A methionine opens the chain of human Hikeshi, and it lies in a surface patch where loops and strands bring nonpolar side chains together with acidic ones. Hikeshi is the target here for an 83-residue helical minibinder. All structures and outcomes below are computed predictions, and none has been tested by experiment.

Target sequence: MFGCLVAGRLVQTAAQQVAEDKFVFDLPDYESINHVVVFMLGTIPFPEGMGGSVYFSYPDSNGMPVWQLLGFVTNGKPSAIFKISGLKSGEGSQHPFGAMNIVRTPSVAQIGISVELLDSMAQQTPVGNAAVSSVDSFTQFTQKMLDNFYNFASSFAVSQAQMTPSPSEMFIPANVVLKWYENFQRRLAQNPLFW

Starting binder: SVEELAEEIRRALEYVQRRYEWAKKLLEQGDVEKALRALQLAYKWAKIALERAQELGLTELIEEAQELIQQIEELMEKIRESQ

Computed backbone of the complex, before any changes:
Amino acid sequence: MFGCLVAGRLVQTAAQQVAEDKFVFDLPDYESINHVVVFMLGTIPFPEGMGGSVYFSYPDSNGMPVWQLLGFVTNGKPSAIFKISGLKSGEGSQHPFGAMNIVRTPSVAQIGISVELLDSMAQQTPVGNAAVSSVDSFTQFTQKMLDNFYNFASSFAVSQAQMTPSPSEMFIPANVVLKWYENFQRRLAQNPLFW
Amino acid sequence: SVEELAEEIRRALEYVQRRYEWAKKLLEQGDVEKALRALQLAYKWAKIALERAQELGLTELIEEAQELIQQIEELMEKIRESQ
Repeated sequence: MFGCLVAGRLVQTAAQQVAEDKFVFDLPDYESINHVVVFMLGTIPFPEGMGGSVYFSYPDSNGMPVWQLLGFVTNGKPSAIFKISGLKSGEGSQHPFGAMNIVRTPSVAQIGISVELLDSMAQQTPVGNAAVSSVDSFTQFTQKMLDNFYNFASSFAVSQAQMTPSPSEMFIPANVVLKWYENFQRRLAQNPLFW
Repeated sequence: SVEELAEEIRRALEYVQRRYEWAKKLLEQGDVEKALRALQLAYKWAKIALERAQELGLTELIEEAQELIQQIEELMEKIRESQ
């Protein structure tokens, strides 16, 4: 259902469910992370009238989680890029995760996704530093992340003649990766704010 | 691929199963409203997973989704009868 991407790291696609409507991704060594991409995998959308509020959480000096609202993903906007480098010492936001008593390692942050009614999400205000505010800065970051993703994924491309079928192995055809990369680049060039 | 789509559907059904089990624990604790909310959300996800499995002709996932939906419906009905 959800994916989480950090530049230079493997994509996470197996969110941990921590409540009936709440999912998390762990971000080890979070102090080295400047941006995070949160996205829908695409096969299973949100239920009608619902979407996802996206939170960033890091441990404070006492090891207690501080949660901050980054923004939203919806069926209409299924991916978003969030800047987290300025949030690692910020004040907490109101959030729905506090009652779950999530235990975490001091060097590990989390991305939390809370599935909520769209009307409820409209009443929430993200922290001011989380969204990419400059079109040029966002476009440059997005292009660098796309280039990194393409180069990384392409390094694993294999010809069909070299593949050994296995139930536990998954393959990414190079043409699918290239097609996705070219399509995303074209959309970004046409509208840097289509995200 | 169809296998990638099937895995995503299977993962969604795993989340539905966990929500169903969570709702049963909430009922044992007497937390009826929270249990019902968990079941209602699990029902919505299970219905979506069923539709996707049907579109792809994935018979095993269709059966799994239908069984989960039936379990969720039965538990919600029991809660309604106890109120």

Each design applies one or more swaps to the parent sequence, meaning the best binder so far. The starting binder cannot be placed on the target with confidence.

In terms of predicted binding, the first design, K34→H/I48→F/R52→T, is neither a gain nor a loss. These swaps strip positive charge from helix 2 and add an aromatic ring, but the binder still has no reliable position, so there are no contacts to interpret. The parent sequence stays.

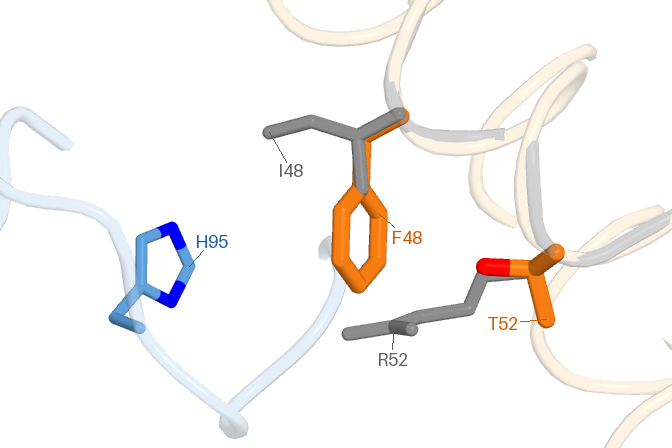
I48→F/R52→T near target H95, with the old binder laid onto the new pose, old side chains in gray, new ones in orange and the target residue in blue. Dashes in these pictures mark polar contacts in a single prediction; a bond that most other predictions lack is treated as absent in the text.

Taken as a set, E8→F/L41→I/R52→L appears binding-neutral in the prediction. Trading a charged residue for a hydrophobic one on each of helices 1 and 2 leaves the placement as uncertain as before, and the swaps are dropped.

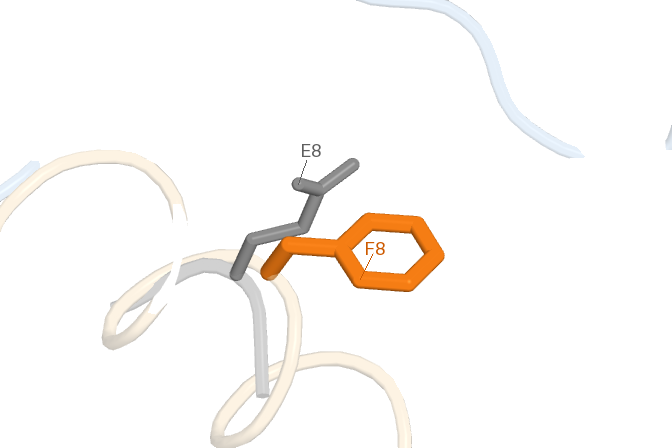
E8→F, with the old binder laid onto the new pose and no target residue near enough to draw.

For V16→A/R19→I/W22→R, predicted affinity is far higher than for the parent sequence. With these helix 1 swaps, the binder takes up a well-defined position. Its I19 rests against target E20, R22 grazes the same glutamate, and A16 makes no lasting target contact. Isoleucine may suit the nonpolar stem of the glutamate, with arginine offering a complementary charge nearby, but no single swap can be credited. All three are carried forward.

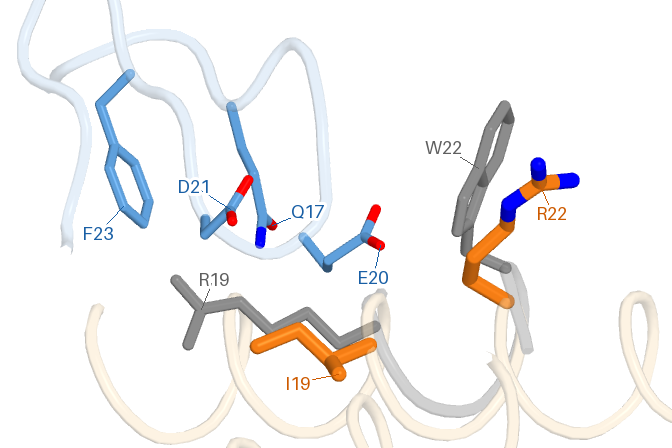
R19→I/W22→R with target Q17, E20, D21 and F23.

With E8→F, predicted affinity is greatly diminished. In the parent sequence, E8 on helix 1 hydrogen-bonds to the backbone of target M1, T43 and I44 and to the T43 side chain, while also lying against target L41. Phenylalanine cannot make these bonds and is bulkier, which probably explains why the binder loses its defined position. E8 is kept.

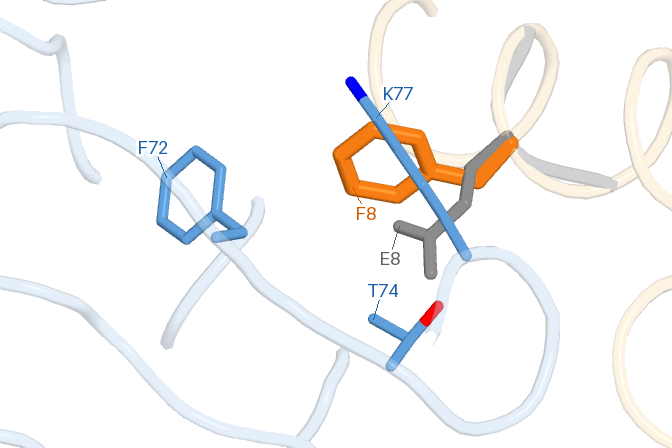
E8→F with target F72, T74 and K77, the old binder overlaid on the new pose.

R22→S amounts to a predicted improvement. Where the arginine only brushes target E20, serine sits against it and forms a hydrogen bond. A short hydroxyl side chain may meet the carboxylate more readily than a long, flexible one. S22 enters the parent sequence.

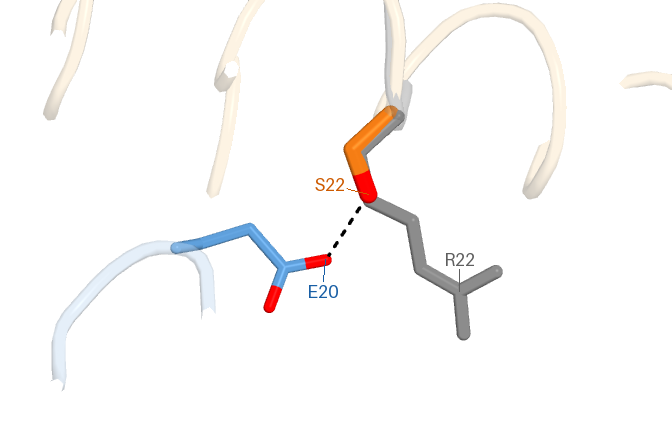
R22→S beside target E20.

As a variant of the parent sequence, K44→I is predicted to be a far weaker binder. K44, on helix 2, lies against target P47, whereas the isoleucine design has no dependable placement. The flexible methylene chain of lysine may fit along the proline ring in a way that a short, branched side chain cannot, and its charge may also matter. K44 stays.

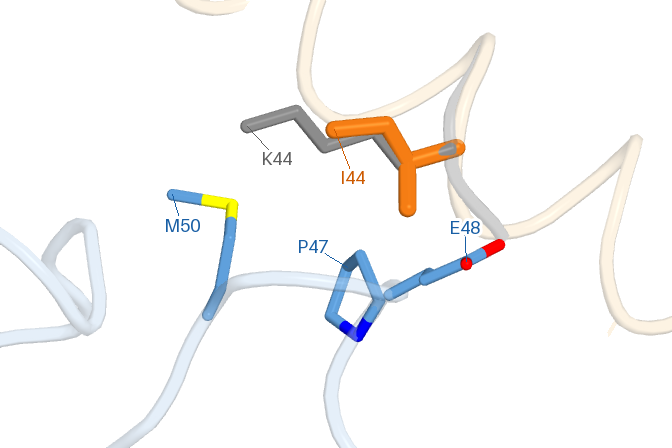
K44→I with target P47, E48 and M50, the old binder overlaid on the new pose.

In terms of computed binding, I19→H/W45→A is a large step backward. In the parent sequence, I19 meets target E20, and W45 on helix 2 nestles among target M1, F2, F23, P47 and V115. After the swaps, the complex is no longer well defined. Alanine would leave that hydrophobic patch largely uncovered, a plausible cause, although the histidine may share the blame. Neither swap is kept.

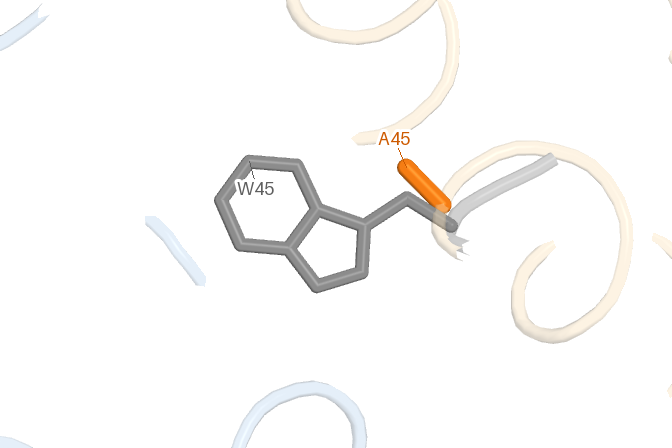
W45→A, with the old binder laid onto the new pose and no target residue within drawing range.

Taken together, A16→V/I19→H/S22→R appears to strongly disfavor modelled binding. The swaps replace I19 and S22, both in contact with target E20, and A16, which has no steady partner, and the binder's position becomes uncertain. Since R22 is tolerated in an earlier parent sequence, suspicion falls mainly on V16, H19 or their combination. The design is set aside.

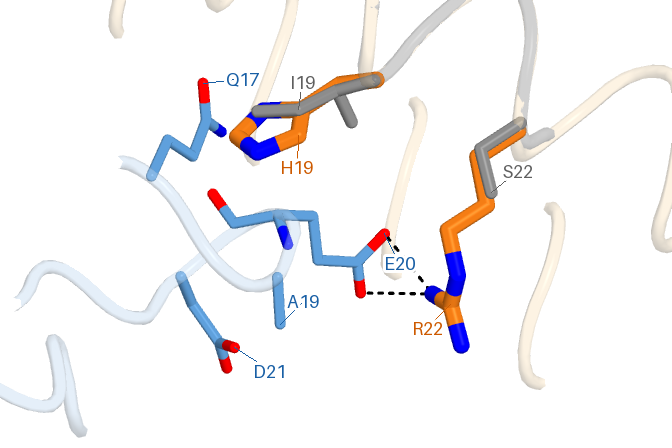
I19→H/S22→R with target Q17, A19, E20 and D21, the old binder overlaid on the new pose.

For A16→L/S22→R, predicted affinity is higher than for the parent sequence. The contacts do not readily explain this. R22 gives up the serine's hydrogen bond and only skims target E20, while L16, like alanine, has no steady target partner. Elsewhere, binder A38 gains contact with E20, but binder R11 loses its hydrogen bond to the target T13 backbone, and binder I48 parts from target I44.

An earlier comparison helps. This design differs from the V16→A/R19→I/W22→R design only at position 16, and it surpasses the serine variant that displaced that design, so leucine earns the credit. It may act indirectly, by adjusting how the binder's helices pack. Both swaps are carried forward.

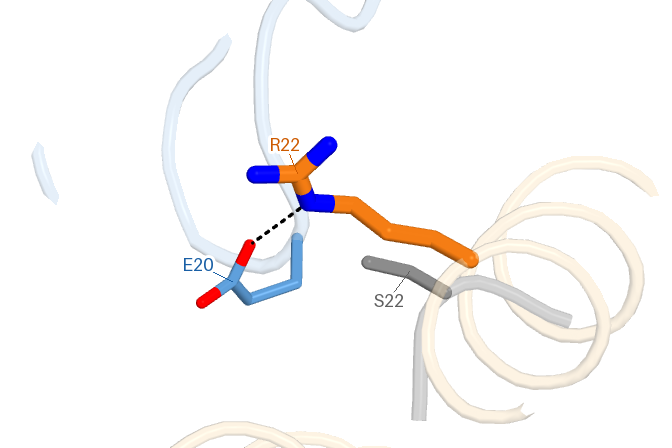
S22→R beside target E20.

With E7→Y/L16→V, predicted affinity is diminished. Binder E7 has no lasting target contact, and Y7 only grazes target T13 and A14. Position 16 still has no steady partner, yet binder Y15 loses its backbone hydrogen bond to target Q17 as binder I48 regains target I44. Valine, which favors helices less than leucine, could be shifting helix 1, but the tyrosine's effect cannot be separated out. The parent sequence stands.

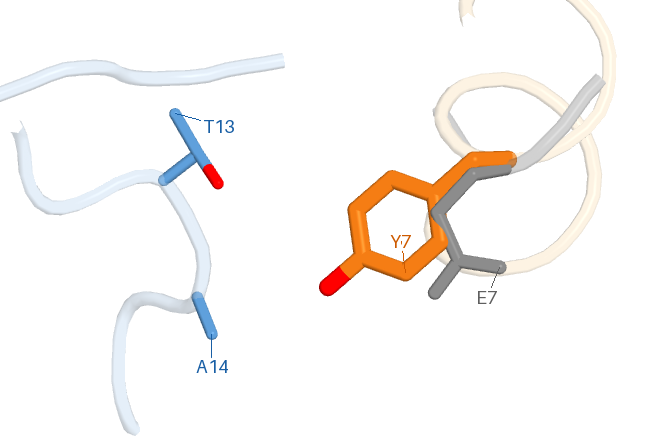
E7→Y with target T13 and A14.

E4→L/R11→M amounts to a neutral change in predicted binding. Position 4 engages the target with neither side chain, M11 leans on target A14 as R11 does, and binder I48 picks up target P47. The contact at position 11 thus seems to need no positive charge. Neither swap is adopted.

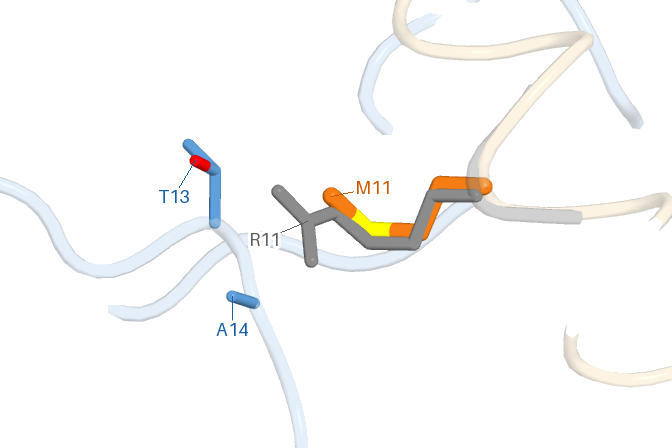
R11→M with target T13 and A14.

As a variant of the parent sequence, K44→F/I48→L is expected to bind far more weakly. K44 and I48 rest on target P47 and P45, respectively, and with both replaced no trustworthy arrangement emerges. The leucine is not tested alone, but the result echoes K44→I and suggests that hydrophobicity is no substitute for lysine here. Both swaps are discarded.

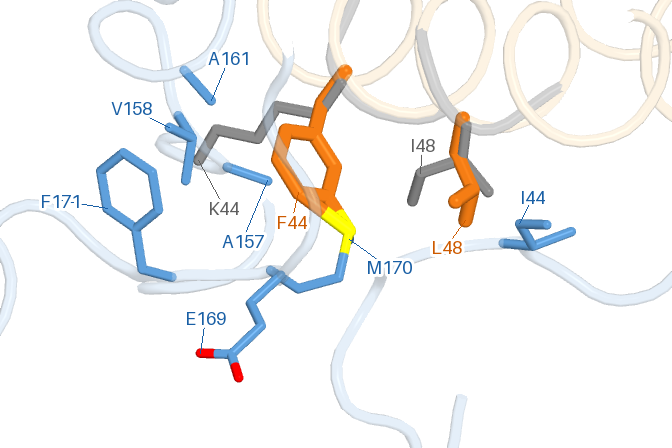
K44→F/I48→L with target residues including I44, V158, M170 and F171, the old binder overlaid on the new pose.

In terms of predicted binding, L16→V/L41→Q is a major step backward. Binder L41 lies against target D21 and M50, while L16 has no steady target contact, and the new design cannot be placed reliably. A polar amide is probably a poor partner for the methionine, though V16, present in other losing designs, may contribute too. The parent sequence is retained.

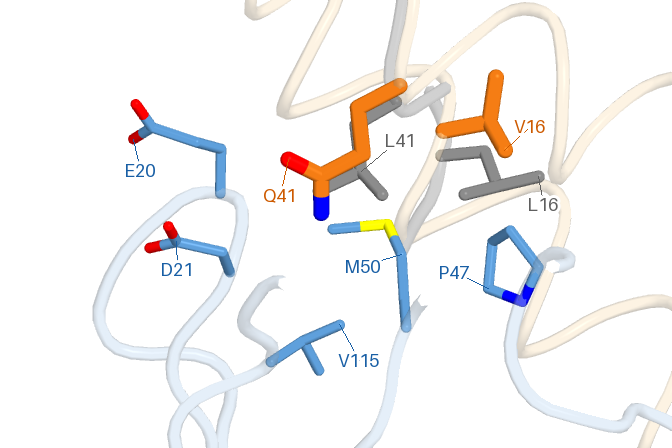
L16→V/L41→Q with target E20, D21, P47, M50 and V115.

Taken as a pair, R11→M/K34→R appears neutral for computed binding. M11 again keeps the contact with target A14. Binder K34 has no steady partner, whereas R34 forms a salt bridge with target E20. Binder R22 also settles against target A19 and E20, and binder L41 reaches target P47. However, binder E8 loses its hydrogen bonds to the backbone of target M1, T43 and I44, so gains in one region may be cancelled in another. The swaps are not carried forward.

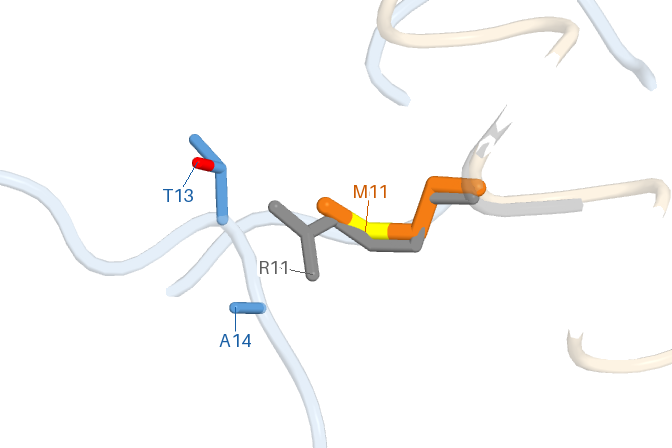
R11→M beside target T13 and A14.

The best design overall is therefore the one produced by A16→L/S22→R, which differs from the start by V16→L/R19→I/W22→R. Its interface is modelled with confidence, and it is predicted to bind far better than the starting binder.

Final binder: SVEELAEEIRRALEYLQRIYERAKKLLEQGDVEKALRALQLAYKWAKIALERAQELGLTELIEEAQELIQQIEELMEKIRESQ

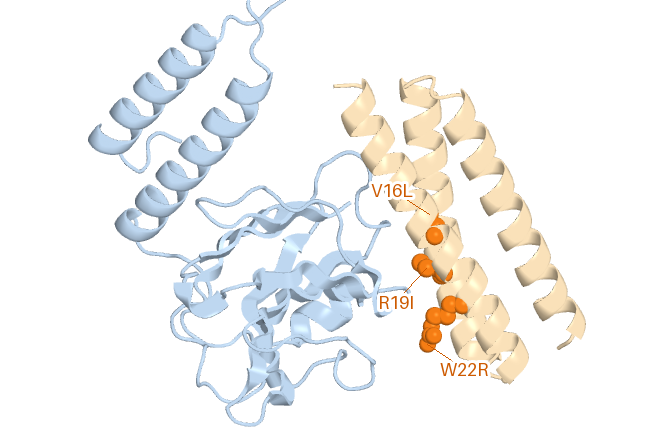
The whole final complex, with the target in pale blue, the binder in pale orange and the V16→L/R19→I/W22→R side chains as orange spheres.

The predictions favor a binder that meets Hikeshi with two helices. On helix 1, they favor glutamate at position 8, which hydrogen-bonds to target M1, T43 and I44, and isoleucine at 19, against target E20. Binder Y15, never varied, covers target M1, Q17 and F23. Position 11 accepts arginine or methionine. Position 22 accepts arginine or serine, with serine ahead in the only direct comparison, and position 16 does best with leucine despite having no steady target contact.

On helix 2, the favored designs keep tryptophan at 45 for the hydrophobic patch of target M1, F23, P47 and V115, leucine at 41 beside target M50, lysine at 44 along target P47 and isoleucine at 48 on target P45, while binder R52 hydrogen-bonds to the target T43 backbone. The predictions argue most directly against phenylalanine at 8 and isoleucine at 44. Valine at 16, histidine at 19, glutamine at 41, phenylalanine at 44 and alanine at 45 also look best avoided, although each is tested only alongside other swaps.